# Fitting a nanobody to a Microviridae nonstructural protein

An arginine juts from an alanine-rich helix on our target, a nonstructural protein from Microviridae sp. Its long, charged side chain meets the second binding loop, CDR2, of a 118-residue nanobody.

The target, possibly one domain of the full protein: MKHQVLSVYDSKAKAFAQPFFTANREIALRAFAAAVNDRELLVGKFPQDYTLYLLGEFDDELGGINMLPQPENLGLAANFKTE

The starting nanobody: QVQLVETGGGLVQPGGSLKLSCAASGSTSSLFIMGWYRQAPGKQRELVATMFSDGSTYSEDSVKGRFTISRDNAKNTVYLQMNSLKPEDTAVYYCNALDLRRLFAEYWGQGTQVTVSS

Modelled complex:
């Protein structure tokens, strides 16, 4: 199975968080949206500061990580807020 | 640390039913996305069904109408009700959980065998 490799960029810290893995892109997008709309999390408190990126994929049969040439911007956290 | 424990696998005849369970345990103040995956012999592991944190669900077309994902009120256990089982449903079924409050940490169970055979 090929897992998506993602990270959240913090523009104030100028750093990417520890990467995380999801089975597909849709799960990653919905997971991030749910986290952004959670009152306990910084991505929801300061959604203008956090951006979700796709970094690449991990193949669990071959043990290989295939990185994108550059991170793919999947959206600013503010774009996932629901009112 | 989260641990996933699957139960409910076994041998069943075509047309039969099974209910799989997956409990997430460990020190979590949880907001999970949980799901079921399966791997048939010689095939890639594939998504079967997902329980999103808001309670909405997704099922793959090959199992839609036959399999139903649900969860308990505590939101730390998910079930897969499998009806009208076919030989092609024979696989190891894995539980998966994504912890939205622990930097999207991903957990897998060890799997439970489902065999559909006459």
């Amino acid at each position: 199975m090929k897992h998506q490799v993602l990270s959240v960029y913090d523009s104030k810290a100028k750093a990417f968080a520890q990467p995380f893995f999801t089975a597909n892109r849709e799960i990653a997008l919905r997971a991030f949206a749910a986290a952004v709309n959670d009152r306990e999390l910084l991505v929801g408190k300061f959604p203008q500061d956090y951006t979700l990126y796709l970094l690449g994929e991990f193949d669990d049969e071959l043990g290989g990580i295939n990185m994108l040439p550059q991170p793919e911007n999947l959206g600013l956290a503010a774009n996932f807020k629901t009112e | 640390q989260v641990q996933l424990v699957e139960t409910g696998g076994g041998l069943v005849q075509p047309g039969g039913s099974l209910k799989l369970s997956c409990a997430a345990s460990g020190s979590t103040s949880s907001l999970f996305i949980m799901g079921w995956y399966r791997q048939a012999p010689g095939k890639q592991r594939e998504l079967v069904a997902t329980m999103f944190s808001d309670g909405s669900t997704y099922s793959e077309d090959s199992v839609k109408g036959r399999f139903t994902i649900s969860r308990d009120n505590a939101k730390n256990t998910v079930y897969l009700q499998m009806n009208s089982l076919k030989p092609e449903d024979t696989a190891v079924y894995y539980c998966n959980a994504l912890d939205l409050r622990r930097l999207f940490a991903e957990y897998w169970g060890q799997g439970t065998q489902v065999t559909v055979s006459s």

Every structure and binding outcome here is a computed prediction, with nothing measured in an assay. Each mutant is built on the best design so far, called the reference, and compared with it. Numbering runs sequentially along each chain and follows no antibody scheme.

## CDR3 at the strand and the helix

Let's start with E106Q. The binder's Glu106, in CDR3, only grazes the target's His3, Phe21, Thr22 and Ala23. The edit helps predicted binding, and this mutant becomes the reference.

Gln106 still just brushes the first three, so the contacts don't explain the gain. Glutamine is about the size of glutamate but neutral, which may make it easier to tuck against the target's strand.

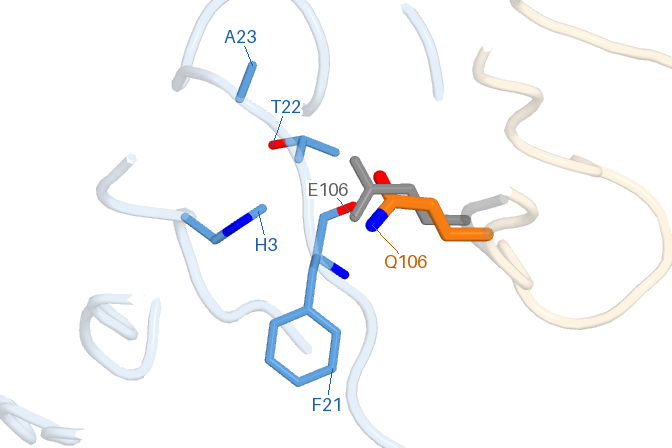
E106Q beside target His3, Phe21, Thr22 and Ala23, with the old side chain in gray, the new one in orange and target residues in blue. Dashes in these pictures mark polar contacts in a single prediction; a bond that most other predictions lack is treated as absent in the text.

L100M changes a CDR3 leucine that rests on Ala31 of the target helix. Predicted affinity stays about flat, and the reference is unchanged.

Met100 reaches target Ala34, Ala35 and Leu41. Some packing appears elsewhere, but two salt bridges go: binder Asp54 to target Arg30, and binder Arg101 to target Asp38. The gains and losses may cancel.

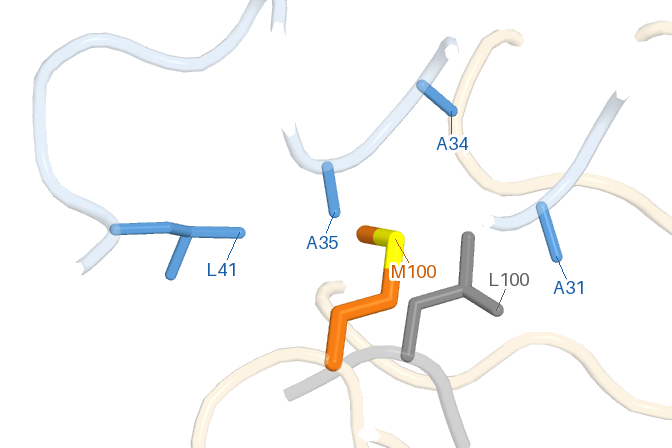
L100M with target Ala31, Ala34, Ala35 and Leu41.

## The loops along the helix

D54Q removes the charge from the CDR2 aspartate that pairs with target Arg30. Predicted binding after this edit is far weaker, so Asp54 stays.

The mutant has no reliably placed complex to inspect. The broken ion pair is a tempting explanation, but L100M loses it with no net penalty, so aspartate's shorter shape or its effect on the loop may also matter.

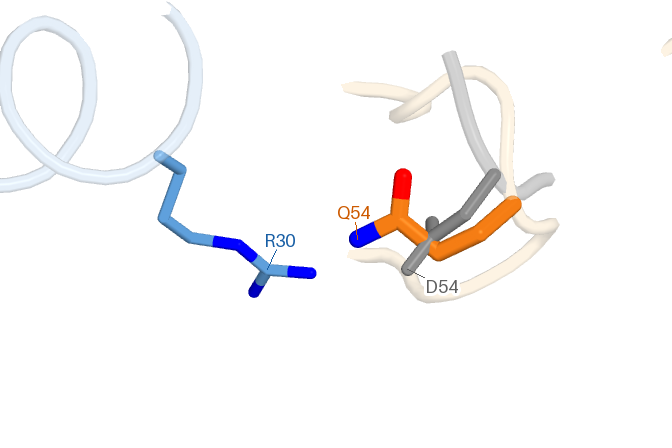
D54Q with target Arg30.

L100G strips away the binder side chain that lies against target Ala31. Relative to the reference, it makes the modelled interaction stronger, and it is carried forward.

Gly100 only skims target Leu41, and the nanobody shifts. Binder Leu47 now meets target Ala23 and Ile27, and binder Phe52 settles on target Ala31, although the same two salt bridges disappear. Removing the side chain plausibly lets other parts of the binder sit better.

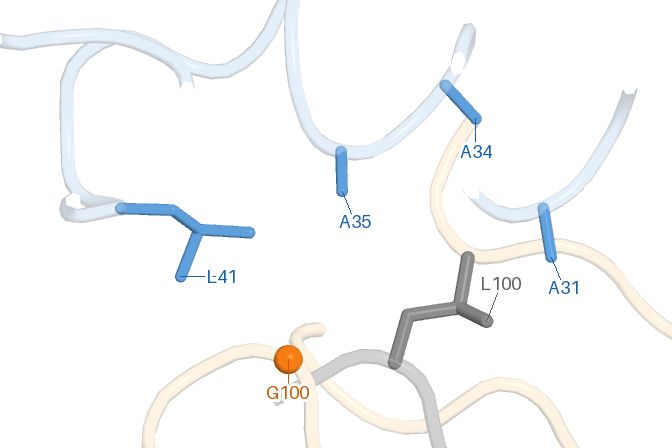
L100G with target Ala31, Ala34, Ala35 and Leu41.

S53Y puts a large aromatic ring in place of a CDR2 serine that lightly touches target Ala34 and Ala35. It weakens predicted affinity and is dropped.

Tyr53 reaches target Asp38 and Leu41, but binder Asp54 leaves target Ala34, and the backbone of binder Thr57 loses its hydrogen bond to target Arg30. The ring seems to gain its contacts by unseating its neighbours.

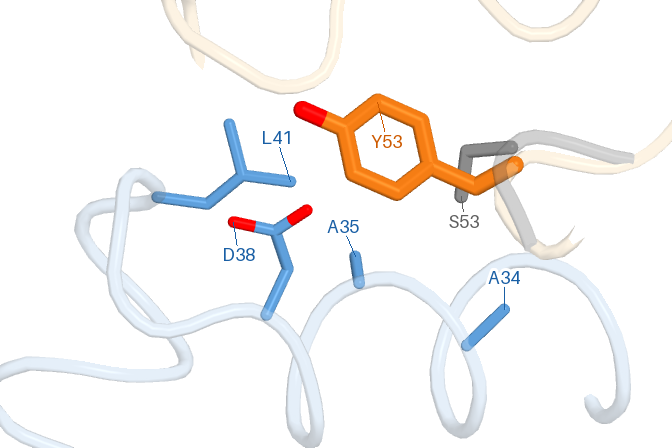
S53Y with target Ala34, Ala35, Asp38 and Leu41.

Now consider S53K/S56W. Binder Ser53 sits at the fringe of target Ala34 and Ala35, while Ser56 hydrogen-bonds to target Arg30. The pair hurts predicted binding badly, and both serines stay.

Lys53 finds no lasting partner, and Trp56 lies against Arg30 in place of the hydrogen bond. The binder's Asp54 and Thr57 contacts vanish again. CDR2 may be crowded, though neither edit can be blamed alone.

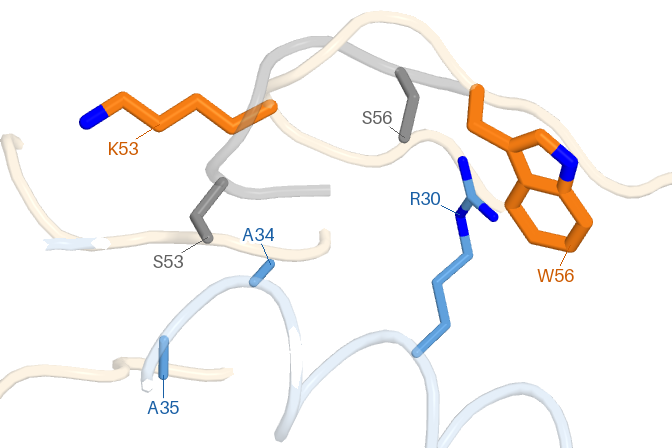
S53K/S56W with target Arg30, Ala34 and Ala35.

I33V trims one carbon from a CDR1 isoleucine that sits on target Ala31. Predicted affinity goes up, giving a new reference.

Val33 meets the same alanine, so the contacts offer no clear reason. The shorter branched side chain may simply fit more comfortably.

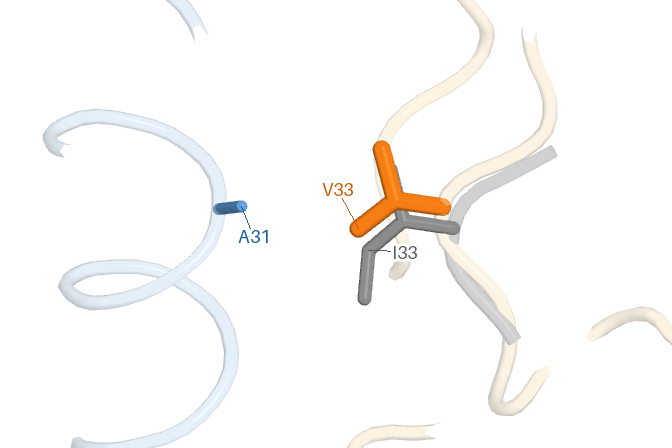
I33V with target Ala31.

## The hydrophobic patch between helix and strands

F104L replaces a CDR3 ring nestled among Val8 and Phe20 on the target's strands and Ala31, Phe32 and Ala35 on its helix. Computed binding after F104L is much weaker, and the edit is discarded.

Leu104 keeps target Phe20, Ala31 and Phe32 but misses Val8 and Ala35, and contacts elsewhere rearrange. Leucine is hydrophobic too, but it appears too small to span the patch.

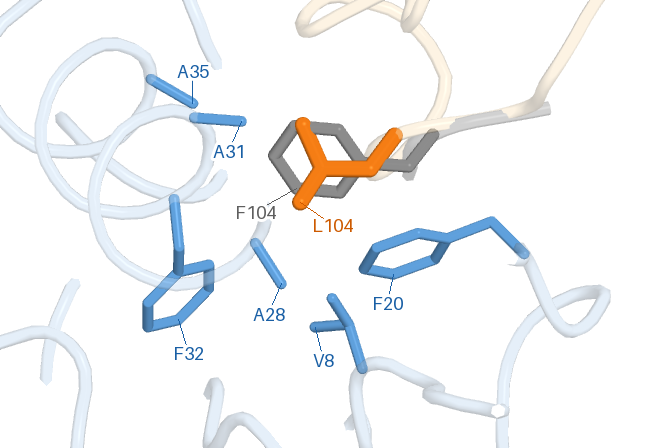
F104L with target Val8, Phe20, Ala28, Ala31, Phe32 and Ala35.

F104M swaps that same ring, bridging helix and strands, for a flexible chain. Relative to the reference, the predicted interaction is far weaker, so Phe104 remains.

Met104 holds only target Phe20 and Ala31. Together, the two replacements suggest that this patch needs the broad, rigid surface of a ring as well as its oily character.

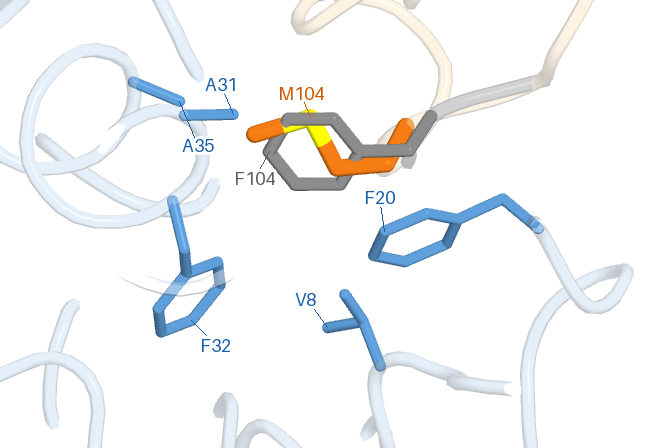
F104M with target Val8, Phe20, Ala31, Phe32 and Ala35.

A105P changes the next binder residue, an alanine in glancing contact with target Gln18. It sharply weakens expected affinity and is set aside.

Pro105 touches Gln18 just as lightly, but binder Phe104 loses target Ala35, and binder Leu47 loses target Ile27. Proline restricts the backbone and removes its amide hydrogen, which could distort the loop that presents the ring.

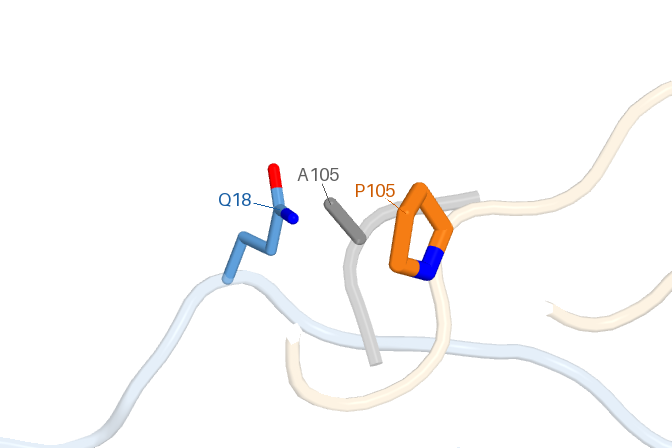
A105P with target Gln18.

## Around the target's Ala31 and Phe20

Take V33T, which adds polarity to the binder valine resting on target Ala31. It makes little difference to predicted binding, and the reference keeps valine.

Thr33 maintains the contact. Threonine has nearly the shape of valine, so size seems to count for more than polarity here, consistent with the larger isoleucine doing less well.

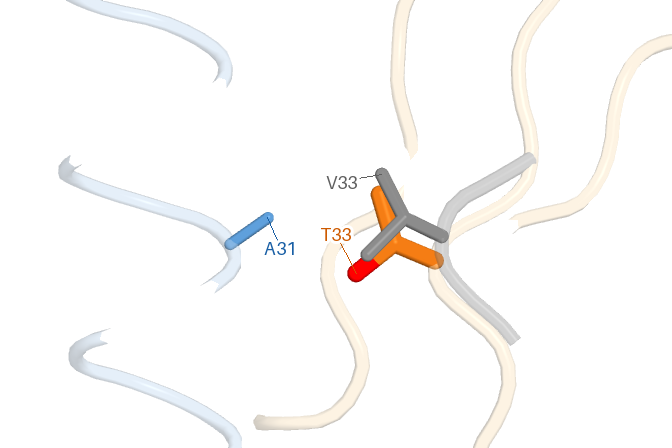
V33T with target Ala31.

L98F enlarges a CDR3 leucine that leans on target Phe20. Predicted affinity goes down steeply, and Leu98 is retained.

Phe98 touches both Phe20 and Thr22 of the target, but binder Asp54 comes off target Ala34 and binder Arg101 comes off target Leu41. The extra bulk may prop the nanobody away from those contacts.

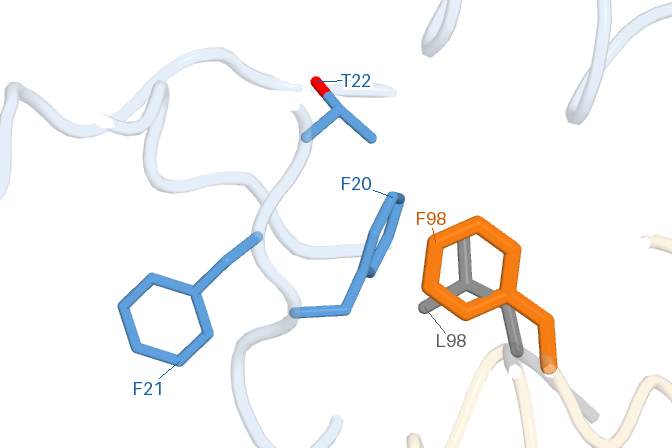
L98F with target Phe20, Phe21 and Thr22.

G100N gives a side chain back to the binder glycine that skims target Leu41. Modelled binding after this edit is far weaker, so glycine stays.

Asn100 hydrogen-bonds to the backbone of target Ala31, but the nanobody moves, separating its Val33, Asp54 and Leu98 from target Ala31, Ala34 and Phe20, respectively. As with leucine and methionine, a side chain here seems to obstruct the fit that glycine allows.

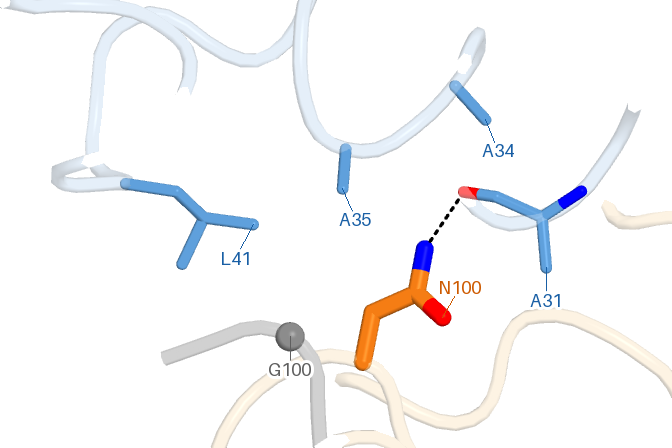
G100N with target Ala31, Ala34, Ala35 and Leu41.

## The strand edge and the loop beyond the helix

Q106E restores the binder's original glutamate. In the current reference, Gln106 lies against target Phe20 and Phe21 and hydrogen-bonds to the Phe21 backbone. The edit makes the predicted interaction much weaker and is not kept.

No dependable binding arrangement emerges for this mutant. A possible reason is that glutamate brings a charge to a partly sheltered spot and, unlike glutamine, cannot normally donate a hydrogen bond from its side chain.

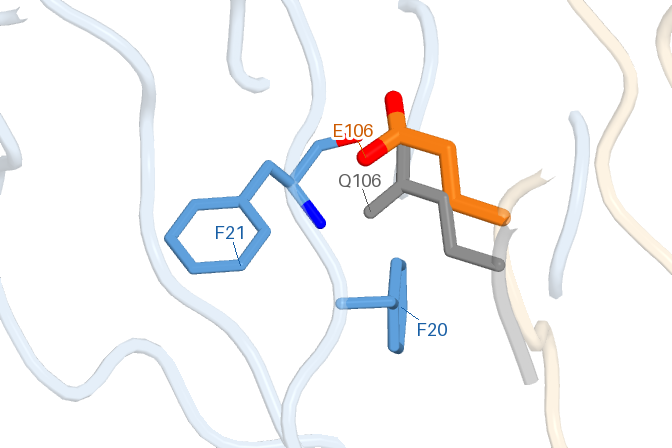
Q106E with target Phe20 and Phe21.

L31Y/F32L changes two CDR1 residues. Binder Leu31 hardly reaches target Asp38, and binder Phe32 has no consistent target contact. The pair improves predicted affinity and joins the reference.

Tyr31 spreads across Asp38, Glu40 and Leu41 in a target loop, while Leu32 still has no steady partner. Tyrosine's ring and hydroxyl plausibly suit this mix of acidic and oily residues, but neither edit is tested alone, so the credit belongs to the pair.

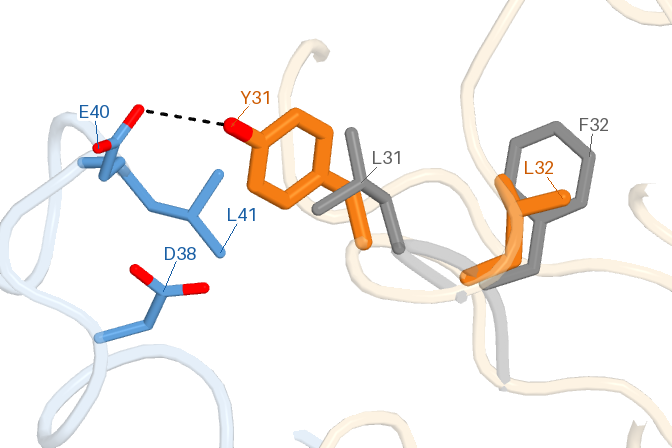
L31Y/F32L with target Asp38, Glu40 and Leu41.

Let's look at Q106E on this updated reference, where binder Gln106 rests on target Phe21 and hydrogen-bonds to its backbone. The edit hurts predicted binding, and glutamine stays.

The penalty is smaller this time, and Glu106 keeps both contacts, so they don't account for it. Glutamine comes out ahead in all three backgrounds, which points toward a cost for the charge itself.

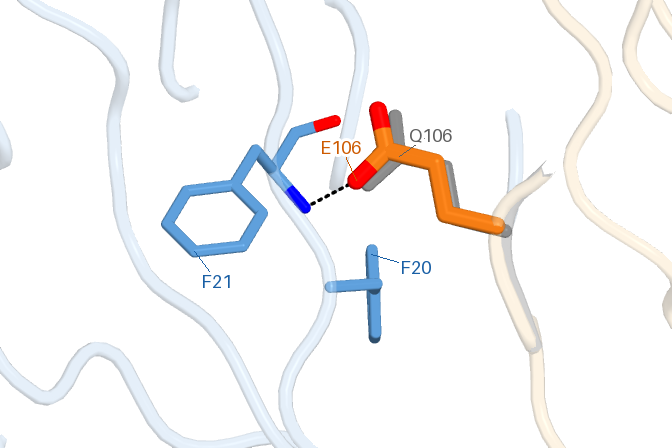
Q106E with target Phe20 and Phe21.

## The whole interface

The best design overall carries L31Y/F32L/I33V/L100G/E106Q. It is predicted to bind far better than the starting nanobody, through a confidently modelled interface.

Its sequence: QVQLVETGGGLVQPGGSLKLSCAASGSTSSYLVMGWYRQAPGKQRELVATMFSDGSTYSEDSVKGRFTISRDNAKNTVYLQMNSLKPEDTAVYYCNALDGRRLFAQYWGQGTQVTVSS

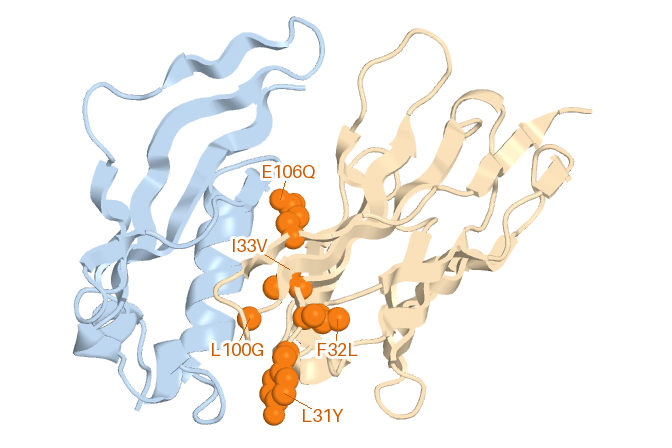
The whole final complex, with the target in pale blue, the binder in pale orange and side chains that differ from the start as orange spheres.

The predictions favor a binder anchored by CDR3. They call for phenylalanine at 104 to span the target's helix and strands, leucine at 98 against target Phe20, and neutral glutamine at 106 along the backbone of target Phe21. Glycine is preferred at 100, apparently because it leaves room for the rest to settle.

Against the helix, they favor compact binder residues: valine or threonine at 33, serine at 53 and aspartate at 54, with Ser56 and the Thr57 backbone hydrogen-bonding to target Arg30. There is room for a ring by the loop beyond the helix, where binder Tyr31 is favored together with Leu32.

The binder edits to avoid, by these predictions, are added bulk at 53 or 98, a side chain at 100, leucine or methionine at 104, proline at 105 and a negative charge at 106. On this target, a new contact appears to be worth little when it displaces those already holding the helix.